Redesigning a two-helix minibinder against an outer membrane insertion C-signal domain from Bacteroides

This site asks one small protein to satisfy two kinds of chemistry at once. The middle of the target surface is greasy and rich in aromatic side chains, while its border is lined with positively charged arginines and lysines. A binder needs nonpolar side chains that fit the middle without crowding it, and polar or acidic ones that can answer the charges at the border. The target is the Outer membrane insertion C-signal sequence from an unclassified Bacteroides, possibly one domain of a longer protein. The binder is a 77-residue minibinder.

Target sequence: MKHTLIILLILAGITRIVNAQEPTRSVGVRISFGQDDKSYAGGEFSFQKDVRKIGRRETDIGWWSSSQWDVLKFTSIRQWKFINGKRFNAYGGAGFGAGLVMYPFSQNDWFGTVNLDFGVDYTFGFPIQIAVDWRPEWTVINDFGTPLGYNAGFAVRLSF

Starting binder sequence: SKERRIAEAQVRAAEGASTILDAVNDYRNELQRRHDSGEPISDEDYARLKSEMLGRLAAGAFVIFEALSEIDEVLDQ

Computed backbone of the complex, before any changes:
């Protein structure tokens, strides 16, 4: 499975170079940092797709563990690149998230959030993107952690 | 029509969500089964089961991501 995904990503990158197309998509990993229970220090799969004009959709799914619980977190954000350079972007965005909180010997809980997102990214000549972002996250459905939490992230993605 | 494309994307998003929930449930049920049977779980077995579950999470999330992106494209027209 891992080799197949890596091969597909490499082939997508090669296809883009051969066709001389600008990257419209990316896939990679995001590492998340935060102090609130709904903001975590863990890894996420991260997907992006450019939409018309300066828009972009980012979707992240992550899982992290503590001594008290495991959390599965899904986040999807519509972004706008207010600085849209050749290799560098700065963006703001808004979106939503959902989390599933799993306890060892109890029923699961879940929560929903709305989020803002602010970040910058840089894409190298070979199609690797690095990014940093910062996300205020408000819990608006059920409770987990505090009503407002903050999340910071660092990502490495392959663009194609 | 725009309405049809959005409805079809919503169906795909629901399928992606089902994939995610199934992956989580399968993982938790297997851990529970081993706990209930007294079967020990090595660190290697735990890592393997978790890795398999995470792959299914990524696949399901990608389906949702593409569905949301389709909705974005329709609404931008």
């Amino acid at each position: 499975m891992k080799h197949t995904l890596i091969i597909l990503l490499i082939l997508a990158g090669i296809t883009r170079i051969v066709n001389a197309q600008e990257p419209t998509r990316s896939v990679g990993v995001r590492i998340s940092f935060g102090q609130d229970d709904k903001s975590y220090a863990g890894g996420e799969f991260s997907f992006q797709k450019d939409v018309r004009k300066i828009g972009r959709r980012e979707t992240d799914i992550g899982w992290w563990s503590s001594s008290q619980w495991d959390v599965l977190k899904f986040t999807s954000i519509r972004q706008w690149k207010f600085i849209n350079g050749k290799r560098f972007n700065a963006y703001g965005g808004a979106g939503f998230g959902a989390g599933l909180v799993m306890y060892p010997f109890s029923q699961n809980d879940w929560f929903g959030t709305v989020n803002l997102d602010f970040g910058v990214d840089y894409t190298f000549g070979f199609p690797i993107q690095i990014a940093v972002d910062w996300r205020p996250e408000w819990t608006v459905i059920n409770d987990f952690g505090t009503p407002l939490g903050y999340n910071a992230g660092f990502a490495v993605r392959l663009s194609f | 029509s725009k309405e049809r494309r959005i409805a079809e994307a919503q169906v795909r998003a629901a399928e992606g969500a089902s994939t995610i929930l199934d992956a989580v449930n399968d993982y938790r049920n297997e851990l529970q089964r081993r706990h209930d049977s007294g079967e020990p779980i090595s660190d290697e077995d735990y890592a393997r089961l978790k890795s398999e579950m995470l792959g299914r999470l990524a696949a399901g999330a990608f389906v949702i991501f593409e569905a949301l992106s389709e909705i974005d494209e329709v609404l931008d027209q």

On the target, Phe45, Phe47, Ile61, Trp63, Leu72, Phe74 and Leu100 form the greasy area, and Arg25, Lys49, Arg52, Arg57 and Arg78 supply the charge. The binder covers them with two helices. In helix 1, Ile20, Val24 and Tyr27 face the greasy area and Arg28 reaches polar groups in the target's loops. In helix 2, Leu54, Leu57, Ala58, Ala61 and Phe62 cover the middle, while Phe65, Asp72 and Glu73 lie toward the charged border. Every structure and every effect on binding described here is a computer prediction; none has been measured.

The first variant carries leucine 57 to alanine, in the middle of helix 2. Our model suggests that this mutation greatly enhances recognition of the target. The leucine packs against the target's Trp63 and Leu72; the alanine keeps only Leu72. Nearby, binder Val24 gains contact with Leu100, Ala61 with Phe74, and Glu66 forms a salt bridge with Arg25, while Lys50 loses a hydrogen bond to Ser65. A likely reason is that the smaller side chain lets its neighbors settle closer to the target. Alanine 57 is kept, and this sequence becomes the parent.

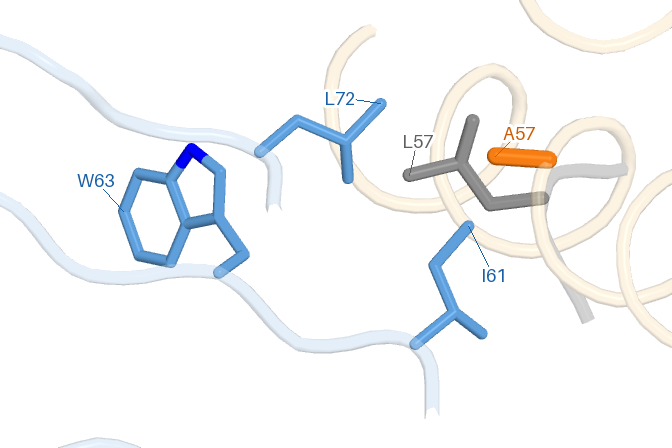
Leucine 57 to alanine, with the old side chain in gray, the new one in orange and target residues Ile61, Trp63 and Leu72 in blue. Dashes in these pictures mark polar contacts in a single prediction; only those that persist from model to model count as bonds in the text.

Next comes serine 69 to glutamate, near the end of helix 2. The variant should bind the target far less tightly than the parent sequence. The serine has only slight contact with the target's Lys49 and Arg57. The glutamate packs on Lys49 and forms a salt bridge with it, which looks favorable on paper, but binder Leu68 loses its packing on Arg57 and Phe96. The new charge pair may not repay that loss, though the contacts do not fully account for so large a drop. Serine 69 stays.

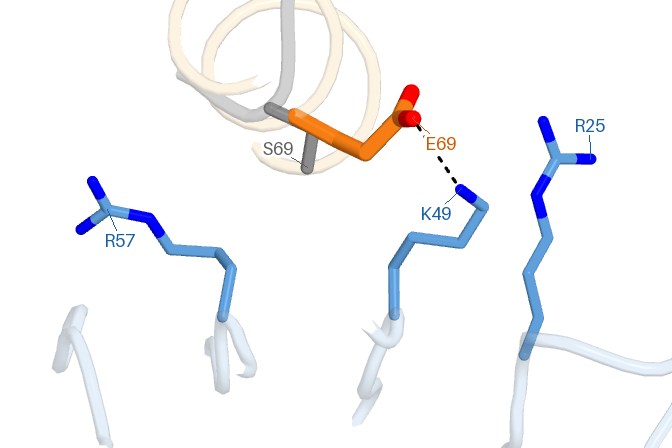
Serine 69 to glutamate, shown with target residues Arg25, Lys49 and Arg57.

Valine 24 to alanine trims a side chain in helix 1. Once this mutation is in the sequence, predicted affinity will be about the same. The valine packs on the target's Leu100; the alanine only grazes Leu72, Leu100 and Met102, and Ile20 loses its contact with Ile61. The valine's contact with Leu100 therefore seems to contribute little by itself. The parent sequence is unchanged.

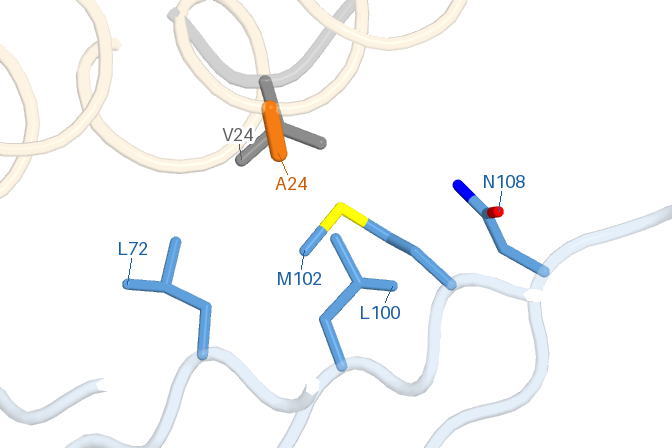
Valine 24 to alanine, shown with target residues Leu72, Leu100, Met102 and Asn108.

Alanine 58 to arginine puts a long, charged side chain in helix 2 where a small one meets the target's Phe45. What is modeled in this case appears to leave binding to the target essentially unaffected. The arginine still packs on Phe45, while Ile20 again gives up Ile61. The nonpolar stretch of an arginine can rest against an aromatic ring, which may be why the charge does no clear harm. Alanine 58 remains in the parent sequence.

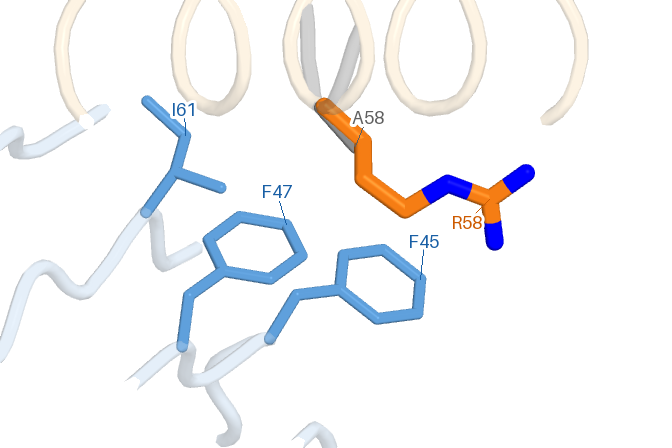
Alanine 58 to arginine, shown with target residues Phe45, Phe47 and Ile61.

In helix 1, isoleucine 20 to valine shortens a nonpolar side chain by one carbon. Our model suggests that this mutation has little or no effect on recognition of the target. Both side chains pack on the target's Ile61, although Ala57 loses its contact with Leu72. The swap keeps the same greasy character, so a near-neutral result is unsurprising. Isoleucine 20 is retained.

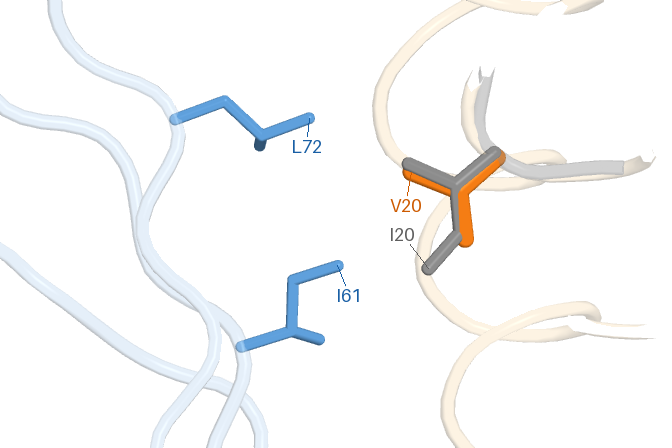
Isoleucine 20 to valine, shown with target residues Ile61 and Leu72.

Alanine 57 to glycine returns to the position already changed from leucine and removes its last side-chain carbon. The variant should bind the target far less tightly than the parent sequence. The alanine packs on the target's Leu72, whereas the glycine has only a faint contact with Ile61. Glycine also makes helices more flexible, which may add to the cost of the lost packing. Alanine 57 stays.

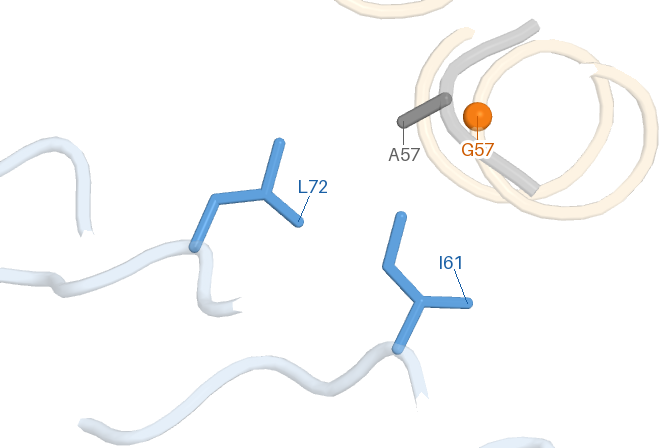
Alanine 57 to glycine, shown with target residues Ile61 and Leu72.

Alanine 61 to methionine enlarges a side chain in helix 2 that sits against the target's Ile61 and Phe74. Once this mutation is in the sequence, predicted affinity will be much lower. The model no longer places the binder reliably, so the methionine's contacts cannot be read. The likeliest explanation is size: a long side chain may not fit where a methyl group does. The parent sequence keeps alanine 61.

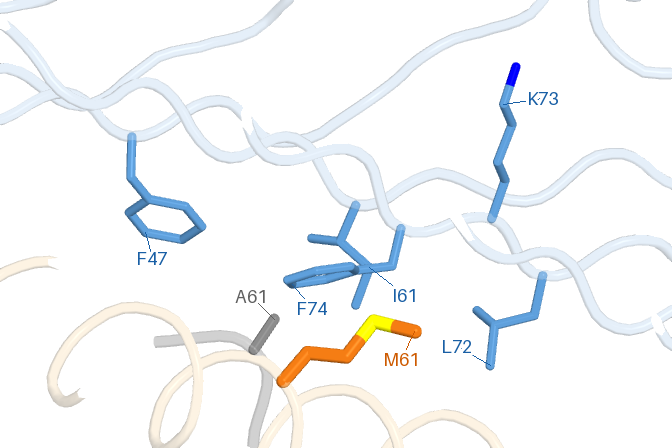
Alanine 61 to methionine, shown with target residues Phe47, Ile61, Leu72, Lys73 and Phe74.

Tyrosine 46 to asparagine falls at a helix 2 position with no lasting contact with the target. What is modeled in this case appears to leave binding to the target much as it was. The asparagine makes no lasting contact either, so the interface neither gains nor loses anything here. The parent sequence keeps tyrosine 46.

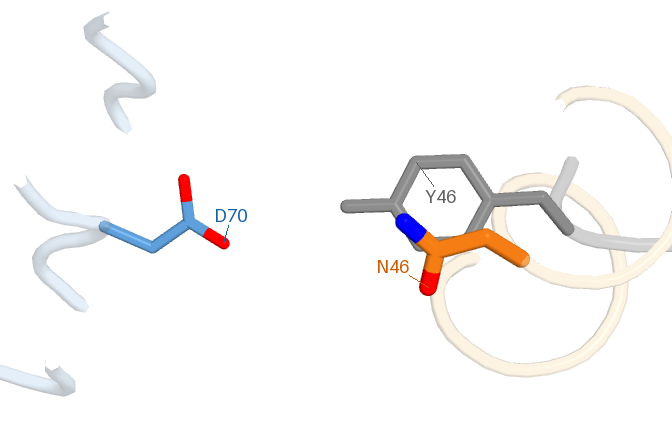
Tyrosine 46 to asparagine, shown with target residue Asp70.

Leucine 54 to lysine places a positive charge in helix 2 over the target's Trp63. Our model suggests that this mutation hinders recognition of the target. The lysine still packs on Trp63, and neighboring Lys50 gains a salt bridge with Asp70, but Ile20 loses Ile61. That last loss also accompanies neutral changes, so it is a weak explanation. More probably, a charged side chain suits this greasy contact less well than leucine does. Leucine 54 stays.

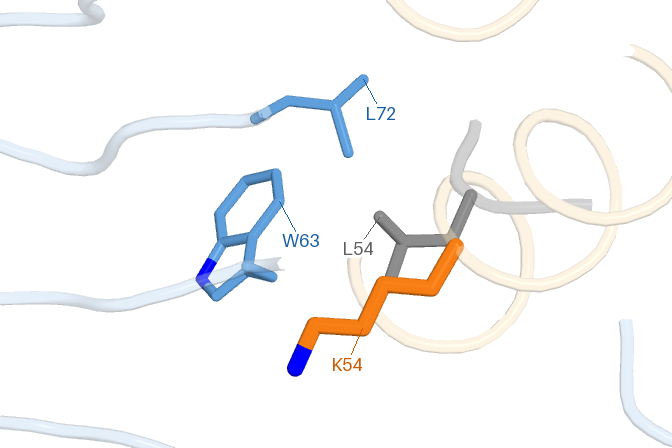
Leucine 54 to lysine, shown with target residues Trp63 and Leu72.

Glutamate 66 to alanine removes a negative charge from helix 2. The variant should bind the target far less tightly than the parent sequence. The glutamate forms a salt bridge with the target's Arg25, and alanine cannot. Losing that charge pair probably contributes, but the model also loses confidence in where the binder sits, so the alanine's own contacts are unknown. Glutamate 66 is retained, with phenylalanine still next to it at position 65.

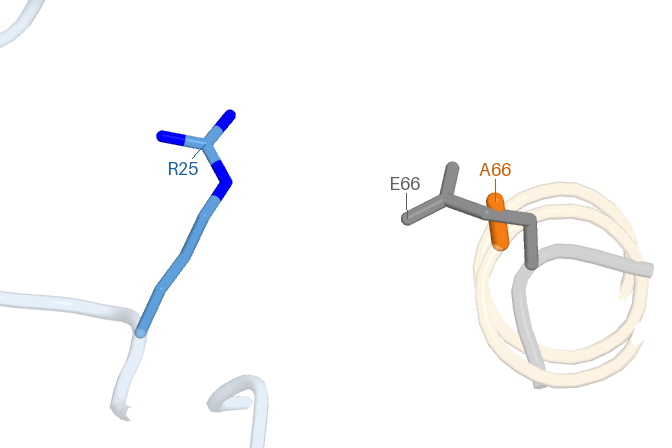
Glutamate 66 to alanine, shown with target residue Arg25.

Valine 24 to isoleucine tests the opposite direction from alanine at this helix 1 position, adding a carbon. Once this mutation is in the sequence, predicted affinity will be lower. The isoleucine keeps the contact with the target's Leu100 and adds one with Leu72, while Ala57 loses Leu72. The same loss at Ala57 is harmless when isoleucine 20 becomes valine, so it does not settle the matter; slight crowding from the extra carbon is a possible cause. Valine 24 stays.

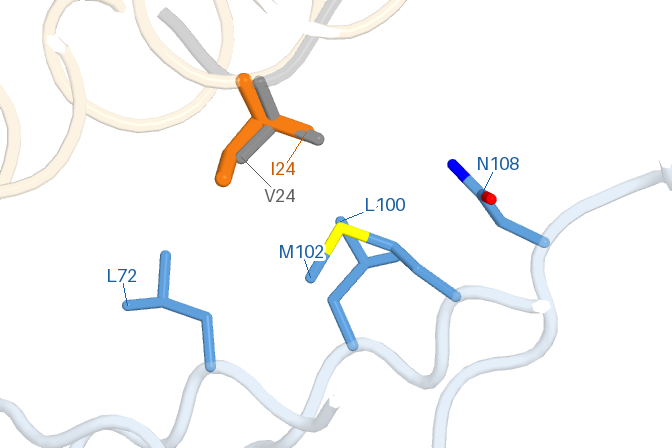
Valine 24 to isoleucine, shown with target residues Leu72, Leu100, Met102 and Asn108.

Leucine 54 to asparagine is a second polar replacement over the target's Trp63. What is modeled in this case appears to impair binding to the target severely. The leucine packs on Trp63, but the model gives no dependable position for the asparagine variant. Asparagine is both shorter and more polar than leucine, so it is likely a poor substitute against a large aromatic ring. The parent sequence keeps leucine 54.

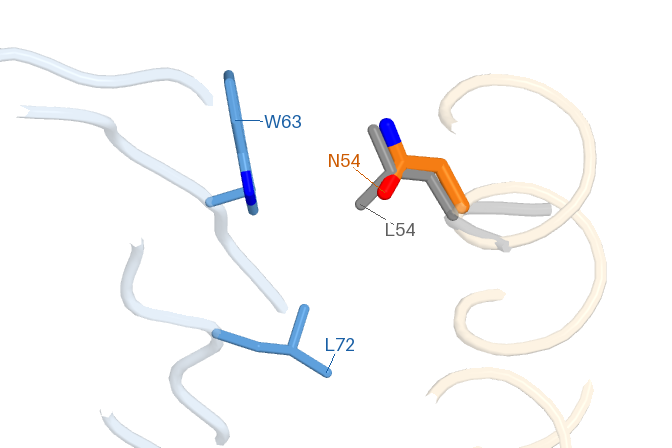
Leucine 54 to asparagine, with the variant laid onto the earlier design's pose beside target residues Trp63 and Leu72.

Phenylalanine 65 to asparagine exchanges a large aromatic side chain in helix 2 for a small polar one. Our model suggests that this mutation enhances recognition of the target. The phenylalanine packs on the target's Phe47, Gln48, Lys49, Arg57 and Thr59. The asparagine touches only Phe47, Arg57 and Thr59, but it hydrogen-bonds to both the backbone and the side chain of Thr59. Nearby, Ser69 now packs on Lys49 and Arg57, and Ala61 shifts from Phe74 to Phe47; Ala57 loses Leu72, and Glu73 its salt bridge with Lys49. Hydrogen bonding to a polar threonine plausibly outweighs the lost aromatic packing. Asparagine 65 is kept alongside alanine 57, and this is the new parent sequence.

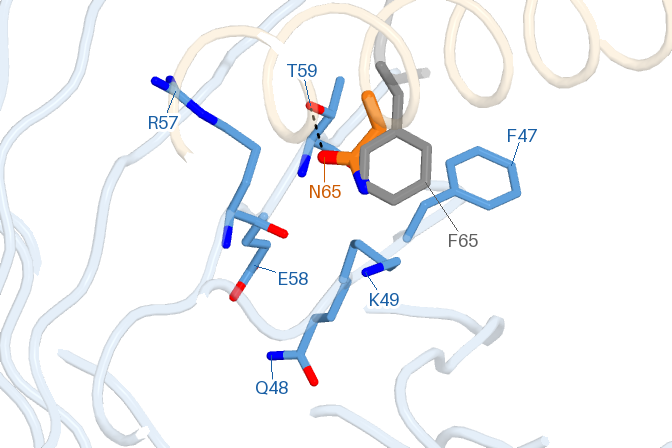
Phenylalanine 65 to asparagine, shown with target residues Phe47, Gln48, Lys49, Arg57, Glu58 and Thr59.

Glutamate 73 to valine replaces an acid near the end of helix 2 with a nonpolar side chain. The variant should bind the target about as well as the parent sequence. The glutamate packs on the target's Val51, forms a salt bridge with Arg52 and hydrogen-bonds to that residue's backbone; the binder's own backbone at position 73 also hydrogen-bonds to Arg52. The valine keeps only the Val51 packing, and Asn65 loses its packing on Arg57. Nonpolar contact with Val51 may offset part of what is lost. Glutamate 73 stays.

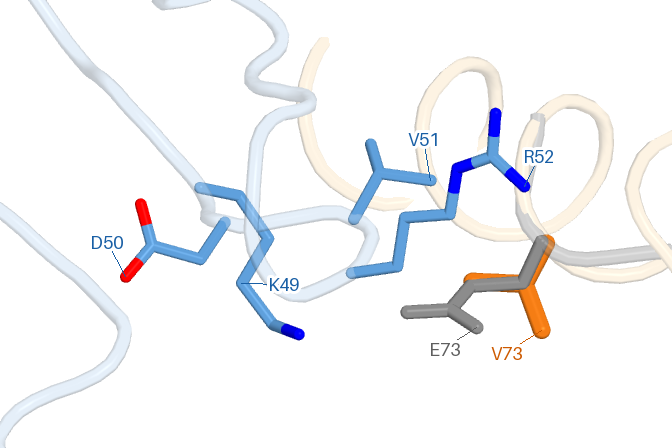
Glutamate 73 to valine, shown with target residues Lys49, Asp50, Val51 and Arg52.

Arginine 28 to valine removes the long polar side chain that helix 1 extends toward the target's loops. Once this mutation is in the sequence, predicted affinity will be much lower. The arginine packs on Met102 and hydrogen-bonds to the backbone of Tyr103 and Ser106 and to Asn108. Valine's side chain cannot form hydrogen bonds, which probably explains much of the drop, and the model cannot place this variant with confidence. Arginine 28 is retained.

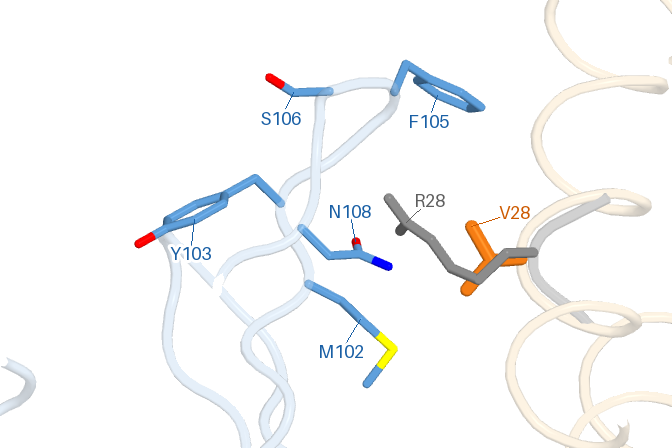
Arginine 28 to valine, with the variant laid onto the earlier design's pose beside target residues Met102, Tyr103, Phe105, Ser106 and Asn108.

Glutamate 66 to glutamine keeps nearly the same shape but removes the charge, now with asparagine at position 65. What is modeled in this case appears to leave binding to the target roughly unaffected. The glutamate packs on the target's Arg25 and forms a salt bridge with it; the glutamine only brushes Arg25 and Lys49. In this sequence, then, the charge pair seems to add little. The parent sequence keeps glutamate 66.

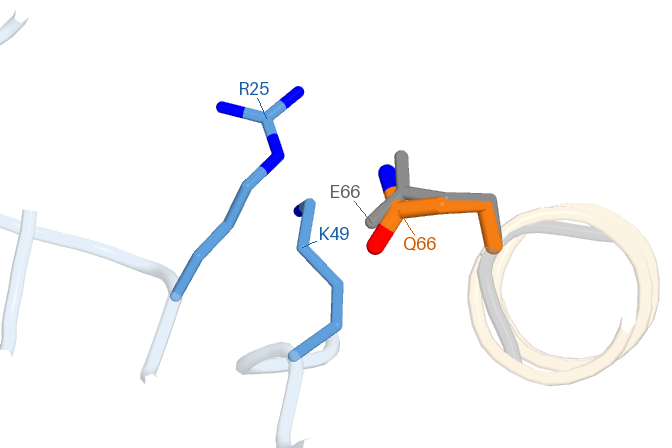
Glutamate 66 to glutamine, shown with target residues Arg25 and Lys49.

Glutamate 66 to alanine, already modeled beside phenylalanine 65, is repeated beside asparagine 65. Our model suggests that here the mutation makes little difference to recognition of the target. The salt bridge with the target's Arg25 disappears and the alanine makes no lasting contact, while Phe62 gains packing on Val27. The same mutation is strongly unfavorable in the earlier parent, so its cost appears to depend on the surrounding sequence; the contacts do not show why. Glutamate 66 stays.

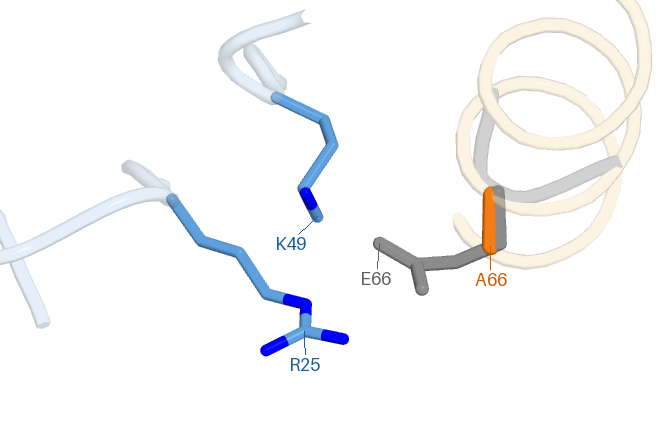
Glutamate 66 to alanine in the sequence with asparagine 65, shown with target residues Arg25 and Lys49.

Serine 69 to glycine strips the side chain from a helix 2 position that packs on the target's Lys49 and Arg57. The variant should bind the target about as well as the parent sequence. The glycine makes only slight contact with Lys49, Val51 and Arg57. Glu66 gains packing on Lys49, and Glu73 exchanges its side-chain bonds with Arg52 for a salt bridge with Lys49. These gains and losses may roughly cancel. The parent sequence keeps serine 69.

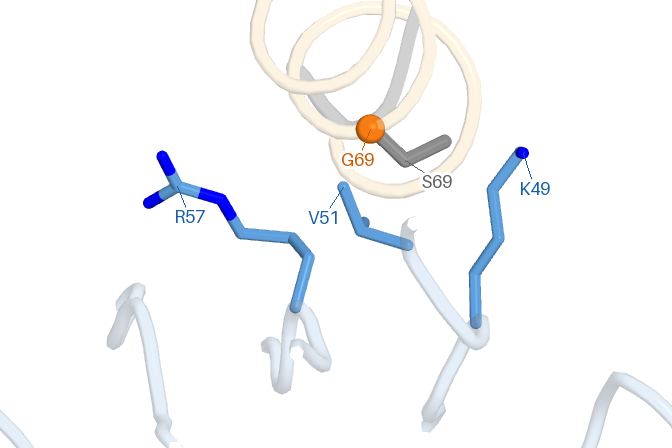
Serine 69 to glycine, shown with target residues Lys49, Val51 and Arg57.

The best design overall is therefore the starting sequence with two mutations, leucine 57 to alanine and phenylalanine 65 to asparagine. It is predicted to bind far better than the starting design, with a confidently modeled interface.

Final binder sequence: SKERRIAEAQVRAAEGASTILDAVNDYRNELQRRHDSGEPISDEDYARLKSEMLGRAAAGAFVINEALSEIDEVLDQ

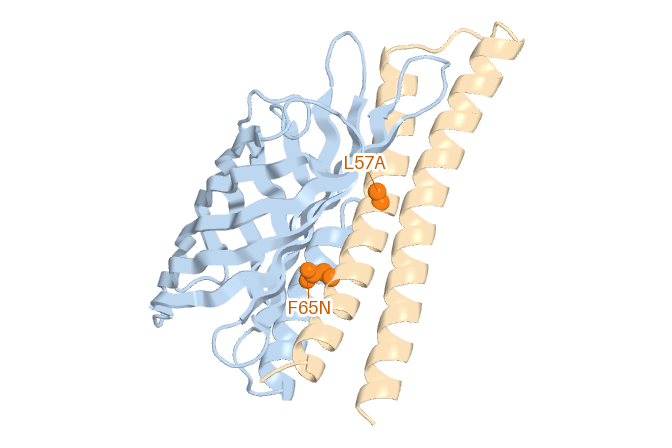
The whole final complex, with the target in pale blue, the binder in pale orange and the side chains that differ from the start as orange spheres.

For this target, the predictions favor a greasy center with closely matched side-chain sizes. Position 54 should stay leucine over the target's Trp63, since lysine is predicted to be worse and asparagine much worse. Position 57 favors alanine over both leucine and glycine, and position 61 favors alanine over methionine. Position 24 accepts valine or alanine but not the added bulk of isoleucine, and position 20 accepts isoleucine or valine against Ile61. Position 58 accepts alanine or arginine beside Phe45.

Around that center, the predictions favor polar groups that meet specific partners. Arginine 28 should be kept for its hydrogen bonds to the target's loops; valine is a poor replacement. Asparagine at position 65 is preferred to phenylalanine, probably because it can hydrogen-bond to Thr59. Acidic residues near the target's arginines and lysines are sensible but not equally important: glutamate 73 can be replaced by valine at little predicted cost, and glutamate 66 appears to matter beside phenylalanine 65 but not beside asparagine 65. Position 69 is best left small, with one caution: glutamate was modeled only beside phenylalanine 65, and glycine only beside asparagine 65.

Tyr27, Met53, Phe62, Ile64, Leu68 and Asp72 also touch the target in the final model. None was varied, so their importance is inferred from contacts alone, and keeping them is the cautious choice. What the predictions warn against most clearly is extra bulk at positions 24, 57 and 61, polar replacements at position 54, and the loss of arginine 28. They also show that a new salt bridge, such as the one from glutamate 69, does not guarantee tighter predicted binding.